The target was holo-[acyl-carrier-protein] synthase from Nocardia, an enzyme that attaches a phosphopantetheine arm to acyl carrier protein. The site combined helical surface with adjoining loops, and the binder was an antibody Fv. All structures and binding effects described here were computed, not measured.

Target sequence: MTRIAPHSVLLPAISGPTALSAGVDIAAVDRIRTLLAAGNAFCEQVFRPAEIAYCTAFRDPAPHFAARFGAKEATLKALRLGLGVPPATRRLRDIEVCRTTGAPHLLLHHRMATLARRRGLTGATVSLSHDGDYALAWVLLAGQGCG

Starting design: VH: QVQLQQSGAELVKPGASVKLSCKASGYTDDELPVYWVKQRPGQGLEWIGEIIPYNGKTNFNEKFKSKATLTVDKSSSTAYMQLSSLTSEDSAVYYCTRNDPENYWGQGTLVTVSA VL: DIQMTQSPASLSVSVGETVTITCRASENIGIYLAWYQQKQGKSPQLLVYAASYLADGVPSRFSGSGSGTQYSLKINSLQSEDFGSYYCQHSNPSSVTFGGGTKLEIK

Here is the predicted structure of the unmutated complex.
Amino acid sequence: MTRIAPHSVLLPAISGPTALSAGVDIAAVDRIRTLLAAGNAFCEQVFRPAEIAYCTAFRDPAPHFAARFGAKEATLKALRLGLGVPPATRRLRDIEVCRTTGAPHLLLHHRMATLARRRGLTGATVSLSHDGDYALAWVLLAGQGCG
Amino acid sequence: QVQLQQSGAELVKPGASVKLSCKASGYTDDELPVYWVKQRPGQGLEWIGEIIPYNGKTNFNEKFKSKATLTVDKSSSTAYMQLSSLTSEDSAVYYCTRNDPENYWGQGTLVTVSA
Amino acid sequence: DIQMTQSPASLSVSVGETVTITCRASENIGIYLAWYQQKQGKSPQLLVYAASYLADGVPSRFSGSGSGTQYSLKINSLQSEDFGSYYCQHSNPSSVTFGGGTKLEIK
Repeated sequence: MTRIAPHSVLLPAISGPTALSAGVDIAAVDRIRTLLAAGNAFCEQVFRPAEIAYCTAFRDPAPHFAARFGAKEATLKALRLGLGVPPATRRLRDIEVCRTTGAPHLLLHHRMATLARRRGLTGATVSLSHDGDYALAWVLLAGQGCG
Repeated sequence: QVQLQQSGAELVKPGASVKLSCKASGYTDDELPVYWVKQRPGQGLEWIGEIIPYNGKTNFNEKFKSKATLTVDKSSSTAYMQLSSLTSEDSAVYYCTRNDPENYWGQGTLVTVSA
Repeated sequence: DIQMTQSPASLSVSVGETVTITCRASENIGIYLAWYQQKQGKSPQLLVYAASYLADGVPSRFSGSGSGTQYSLKINSLQSEDFGSYYCQHSNPSSVTFGGGTKLEIK
């Protein structure tokens, strides 16, 4: 076993019965900006009030909305829900990206919460970033295997 | 309780500089901006600029770009605004404000520029 | 830059009346509008964000509405604590702009 320096920590690989599923999505910031400028409908259909409050805390909310849109899409991909047809915008609203102190979290509502329980999901990790024209969202879901 | 505490009133001479502080109490999201706002006596609100504590990135109203300098000390949860080359036009109350996600404002700092 | 024209500049009204304050943008601004209240001698406070969402703790007699270039703040059944100044605020990637303000005075 390799010795570790006194001020270092080795993080072991994840093991055990935990199943992991990942999703990633890239969202165009200017597309989201245009949809938000056209009126309230897109915003109300896709985002929950807490998400709107957070994004509009920034001078330019569009990158932050785009990242959350991406996180919702990435969550659907990680659940292995089909995205070959136009996505149901109501389903996206039921995947809420919460932010308190520190990192973003997922809060699943209604049918998305029911699906999460059926699949045996026990946790999620969300990471968001944006730069220039694009926002990126990464979602990892953890659960008890064939849930 | 007070969420944003600003430094006390300043009486300064024309041509001098002043550094104002805004200390946050409690937990804050360092990725959310701190805004600075000017209000001259009996006048409306005017945005000076912003700083994001996480990375120190700033953005300014063009009117204030050469007037104001924004910094932050994350270890003390304190944002600073320095105003330079003061004139009578700079006499005002200066507010710090942020959304986290609730809206918070400091109590304001009165700056008086007098010969 | 986007210009925000707020009207009226001042308004003299009685408790119990309904008040509407308007803010006109020089171009389409979508959801990017907020309303603030400033009571005499106090710091401003957020009332409405994203054009129509009430901030936490704001009484339901306040409502924001509008889209495109025309936005309104409505105060139903005015209370004595509602007197003060009101500002709309718009933001975009380059700037934050406040309207000129509306001073709401007791009649």

Residues are numbered sequentially along each chain, without an antibody numbering scheme. At the start, the light chain lay across target residues including Leu36, Cys43, Ile52 and Phe65. The heavy chain reached Phe58 and Arg99, and both chains met Arg59. Each round mutated the template, the best design so far, and was compared with it.

In round 1, heavy-chain Asp29Ala + light-chain Ser91Glu scored far below the template. Asp29 had formed a salt bridge with target Arg99, and Ser91 had hydrogen-bonded to the backbone of target Arg59. Alanine cannot keep that charge pairing, but the variant could not be placed reliably, leaving the cause unresolved.

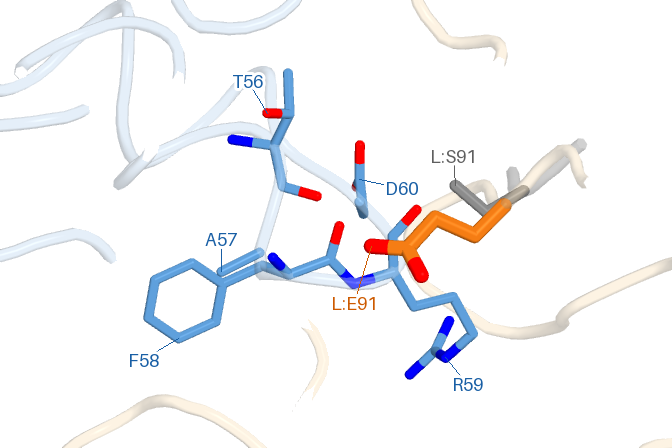
Light-chain Ser91Glu is overlaid on the earlier pose near target residues Thr56 to Asp60, with the old side chain gray, the new one orange and the target blue. These views use one predicted model apiece and draw its polar contacts as dashes; the discussion ignores those that don't recur across predictions.

Round 2 introduced light-chain Tyr32Phe + Tyr49Leu, and computed binding went up. Position 32, in CDR-L1, still rested against target Leu36 and Pro61, while framework position 49 stayed against Ile52 and Ala53. These nonpolar patches plausibly suited side chains without a hydroxyl, although light-chain Asn28 lost its hydrogen bond to target Ala37. Both mutations entered the template.

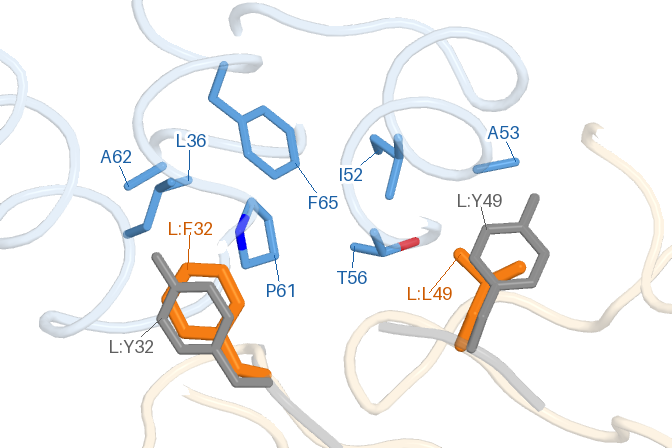
Light-chain Tyr32Phe + Tyr49Leu are shown with target residues including Leu36, Ile52, Ala53 and Pro61.

Light-chain Pro93Gly, in round 3, was superior by the score and was also kept. This CDR-L3 position gave up contact with target Asp60 but added a main-chain hydrogen bond to the backbone of Arg59. Neighboring light-chain Asn92 gained a hydrogen bond to target Arg33. Glycine's flexibility and free amide probably let the loop fit more closely.

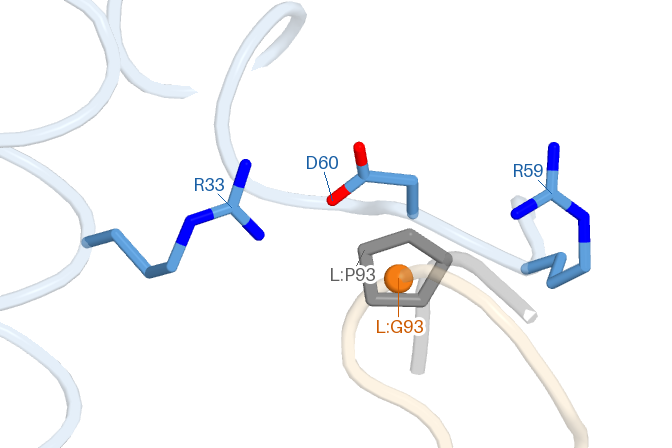
Light-chain Pro93Gly is shown with target Arg33, Arg59 and Asp60.

In round 4, light-chain Ile31Gln had a strongly negative predicted effect. The CDR-L1 isoleucine had nestled against target Leu36, Asn40, Cys43 and Phe65, with a backbone hydrogen bond to Leu36. Glutamine only grazed Glu44, Ile52 and Thr56, suggesting that a polar amide suited this largely hydrophobic pocket poorly.

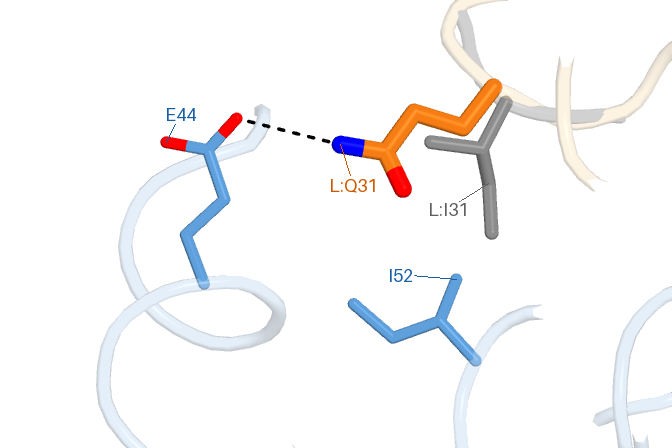
Light-chain Ile31Gln is shown near target Glu44 and Ile52, with the old binder overlaid on the new pose.

Round 5 combined light-chain Ser52Tyr + Ser91Arg and scored above the template, replacing it. In CDR-L2, Tyr52 reached target Asn40 where serine had made no lasting contact, and Tyr53 gained a hydrogen bond to the same residue. Arg91 traded serine's bond to the target Arg59 backbone for bonds to the Thr56 and Phe58 backbone, while lying against Arg59. Arginine's long hydrogen-bond donor suits backbone carbonyls, but either mutation could have supplied the gain.

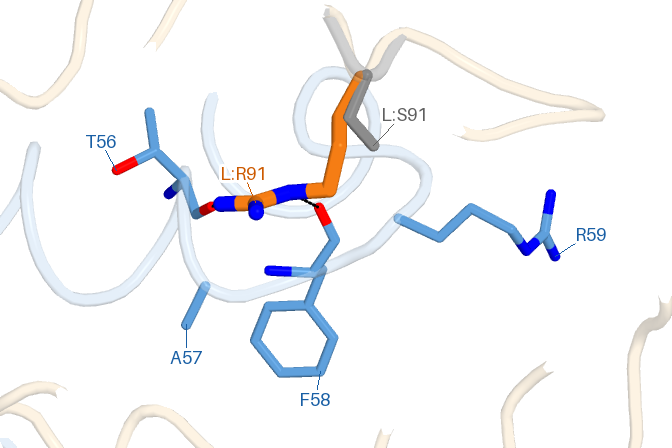
Light-chain Ser91Arg is shown with target Thr56, Ala57, Phe58 and Arg59.

With light-chain Gly30Gln + Gly93Lys in round 6, computed binding went down sharply. The glycines had made backbone hydrogen bonds with target Ala37 and Arg59, respectively. Added side chains may have obstructed these close approaches, though no dependable binding geometry emerged to show it.

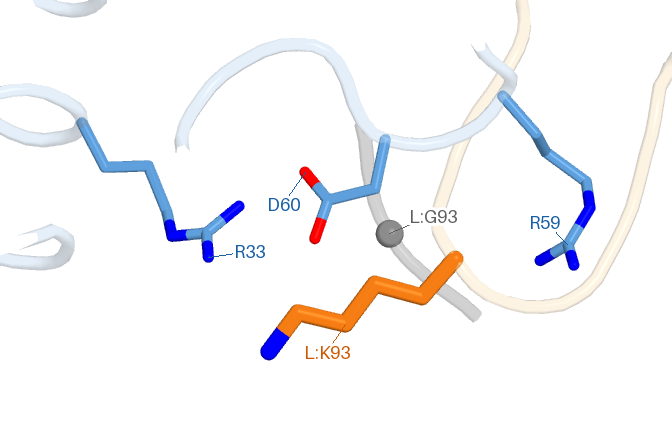
Light-chain Gly93Lys is shown with target Arg33, Arg59 and Asp60.

Round 7 tested light-chain Gly93Trp alone, which was far inferior by the score. Tryptophan touched target Asp60 and kept a hydrogen bond to Arg59, but lost the backbone-to-backbone link. Light-chain Gly30 and Ile31 also lost their backbone bonds to the target, so the bulk apparently disturbed CDR-L1 as well.

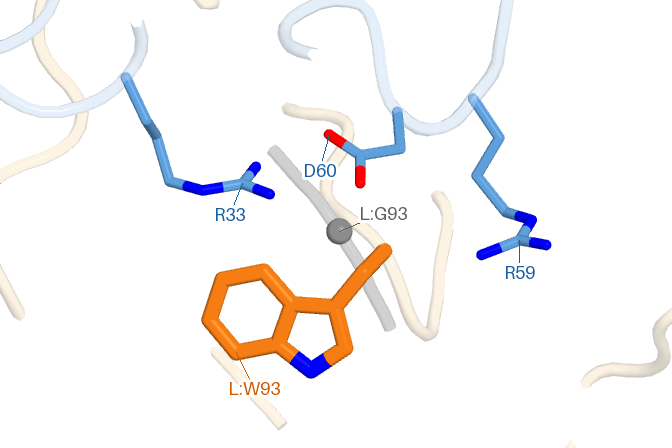
Light-chain Gly93Trp is shown with target Arg33, Arg59 and Asp60.

Heavy-chain Asn59Gly, in round 8, was predicted to be harmless but no better, and was not kept. It removed a CDR-H2 hydrogen bond and side-chain contact with target Arg59. Other partners, including the salt bridge from heavy-chain Glu50, presumably held that arginine well enough.

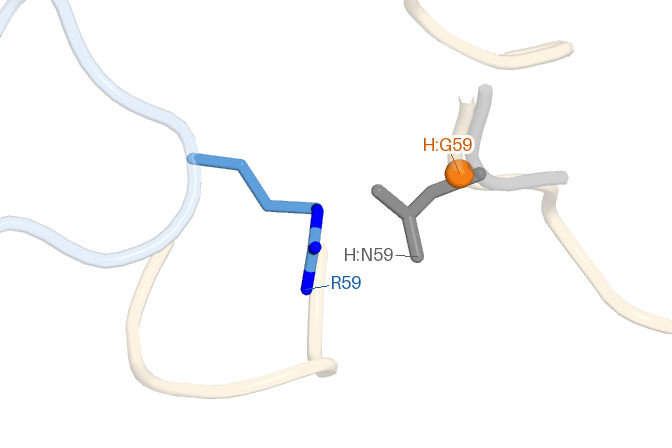
Heavy-chain Asn59Gly is shown with target Arg59.

In round 9, heavy-chain Tyr27Ser + Glu31Ile scored about level with the template, which stayed in place. Position 27 lost its contact with target Thr101, and position 31 exchanged a salt bridge to Arg99 for nonpolar contact. This CDR-H1 edge seemed tolerant, perhaps because heavy-chain Asp29 still paired with target Arg99.

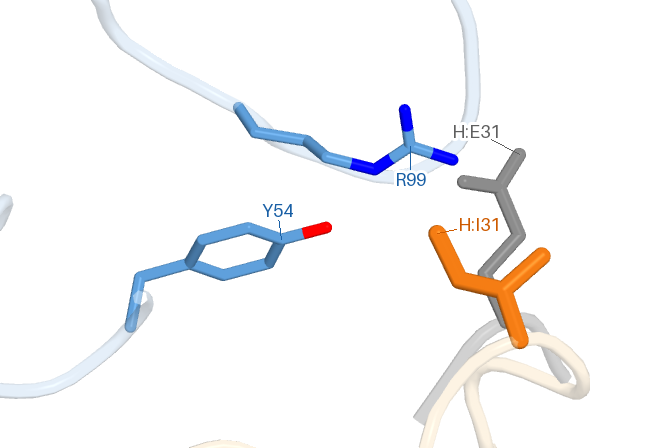
Heavy-chain Glu31Ile is shown with target Tyr54 and Arg99.

Round 10, heavy-chain Tyr27Lys + light-chain Gly30Trp, was predicted to be very harmful. Lys27 left target Thr101, and Trp30 leaned on Arg33 while the backbone bonds to Ala37 and Leu36 disappeared. Because losing the Thr101 contact had been tolerated in round 9, crowding at position 30 was the likelier cause.

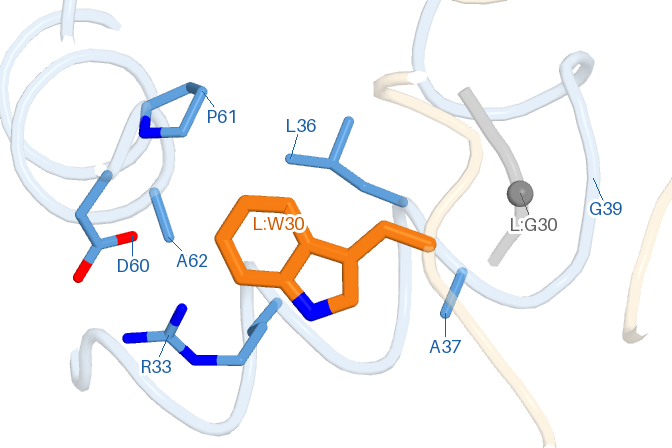
Light-chain Gly30Trp is shown with target residues including Arg33, Leu36 and Ala37.

Light-chain Gly30Phe + Tyr53Leu scored far below the template in round 11. Phe30 touched target Arg33 and Ala37, but the same backbone bonds were lost and light-chain Ile31 slipped off target Phe65. Leu53 met target Pro49 and Ile52 but could not hydrogen-bond to Asn40. Either change may have contributed.

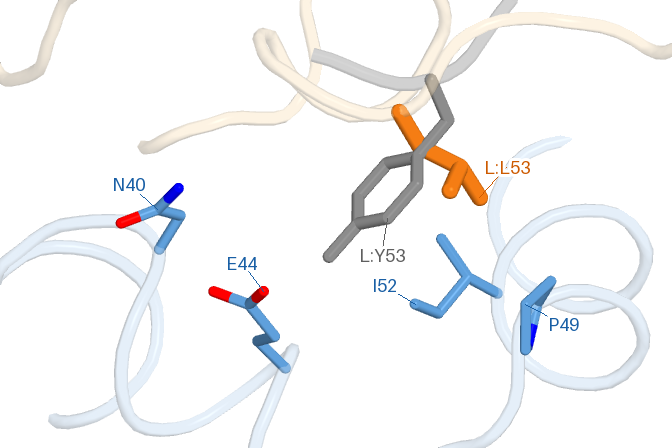
Light-chain Tyr53Leu is shown with target Asn40, Glu44, Pro49 and Ile52.

In round 12, light-chain Gly30Asp + Phe32Leu sent computed binding steeply down. Gly30 had bonded to the target Ala37 backbone, and Phe32 had covered Arg33, Leu36, Ala37 and Pro61. A charge at the close approach and a smaller hydrophobic surface were both possible liabilities, but the modelled complex was too uncertain to interpret.

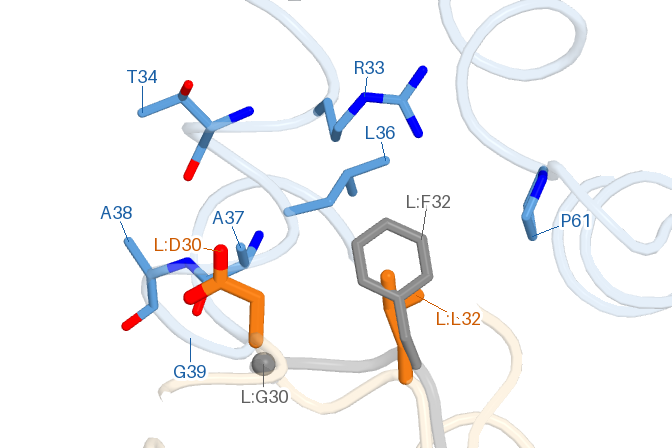
Light-chain Phe32Leu + Gly30Asp are overlaid on the earlier pose near target Arg33, Leu36, Ala37 and Pro61.

The predicted effect of light-chain Val96Gln, in round 13, was negative. Valine in CDR-L3 had only brushed target Arg59, whereas glutamine lay against it and hydrogen-bonded to its backbone. Light-chain Arg91 lost its own contact with Arg59 while gaining a bond to target Ala57, so the side chains may have competed for space.

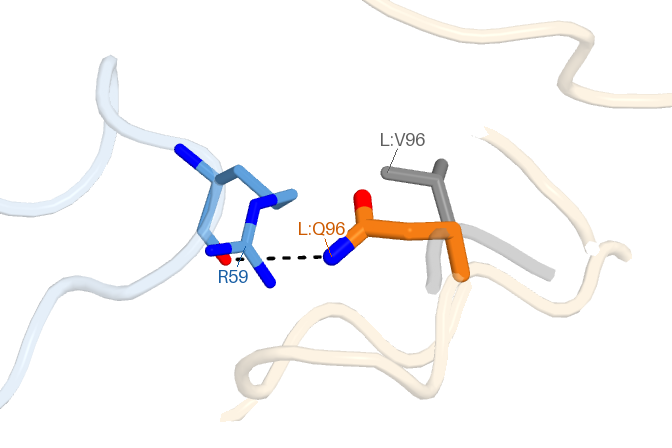
Light-chain Val96Gln is shown with target Arg59.

Round 14 paired light-chain Ile29Val + Tyr53Ile and was inferior by the score. Position 29 lost marginal contacts with target Leu36 and Ala37. Ile53 still met target Ile52 but lacked tyrosine's hydrogen bond to Asn40, a plausible cost that this pairing could not isolate.

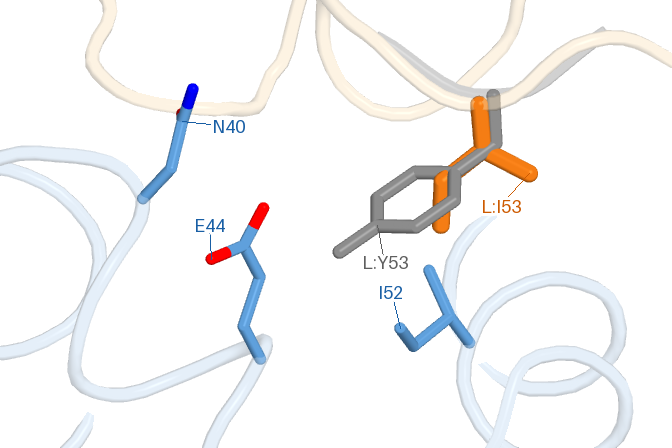
Light-chain Tyr53Ile is shown with target Asn40, Glu44 and Ile52.

Heavy-chain Asp100Asn + Asn103Gln left computed binding essentially unchanged in round 15 and was not adopted. Neither CDR-H3 position engaged the target consistently before or after, which fitted the neutral result.

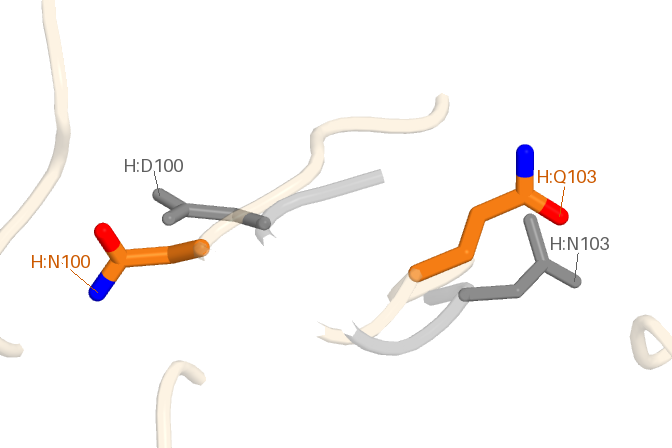
Heavy-chain Asp100Asn + Asn103Gln are shown with no target residue close enough to draw.

In round 16, light-chain Ile31Trp + Tyr53Leu was predicted to be strongly harmful. Trp31 kept isoleucine's partners, extended to target Gly39, Asn40 and Thr56, and hydrogen-bonded to the Leu36 and Gly39 backbone. However, light-chain Gly30 lost its bond to target Ala37, and position 53 lost its bond to Asn40. The larger ring may have displaced the loop, though Leu53 could share responsibility.

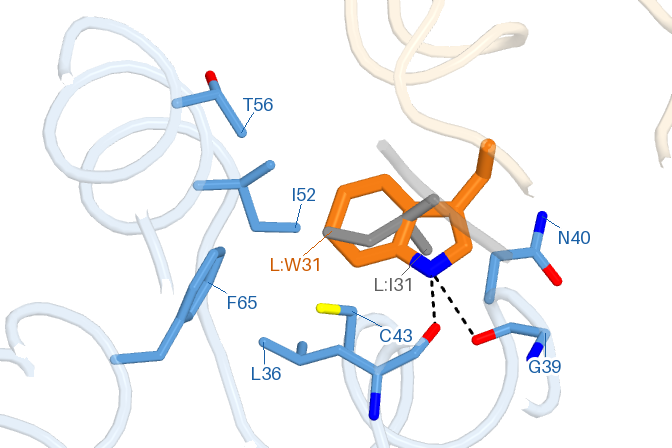
Light-chain Ile31Trp is shown with target residues including Leu36, Gly39, Asn40, Cys43 and Phe65.

The best design was the round 5 template, carrying light-chain Tyr32Phe + Tyr49Leu + Ser52Tyr + Ser91Arg + Pro93Gly. It scored far above the start, with a confidently predicted interface.

Final design: VH: QVQLQQSGAELVKPGASVKLSCKASGYTDDELPVYWVKQRPGQGLEWIGEIIPYNGKTNFNEKFKSKATLTVDKSSSTAYMQLSSLTSEDSAVYYCTRNDPENYWGQGTLVTVSA VL: DIQMTQSPASLSVSVGETVTITCRASENIGIFLAWYQQKQGKSPQLLVLAAYYLADGVPSRFSGSGSGTQYSLKINSLQSEDFGSYYCQHRNGSSVTFGGGTKLEIK

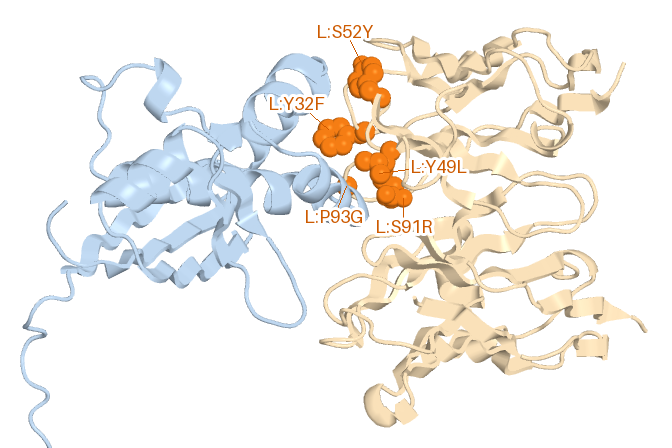
The final complex is shown with the target pale blue, the binder pale orange and side chains differing from the start as orange spheres.

Overall, the predictions favored a close light-chain fit, with glycine at position 93 against target Arg59 and isoleucine at 31 against Leu36, Cys43 and Phe65. Light-chain Gly30 beside target Ala37 also appeared important, although it was only ever replaced alongside another mutation. Paired results supported nonpolar light-chain Phe32 and Leu49 over hydrophobic patches, Tyr52 and Tyr53 at target Asn40, and Arg91 donating hydrogen bonds to the target backbone. The heavy chain supplied acidic partners for target Arg59 and Arg99, while tolerating the changes in rounds 8, 9 and 15. The predictions disfavored bulk at light-chain positions 30 and 93, glutamine at 31 or 96, and new side-chain contacts gained at the expense of existing backbone hydrogen bonds.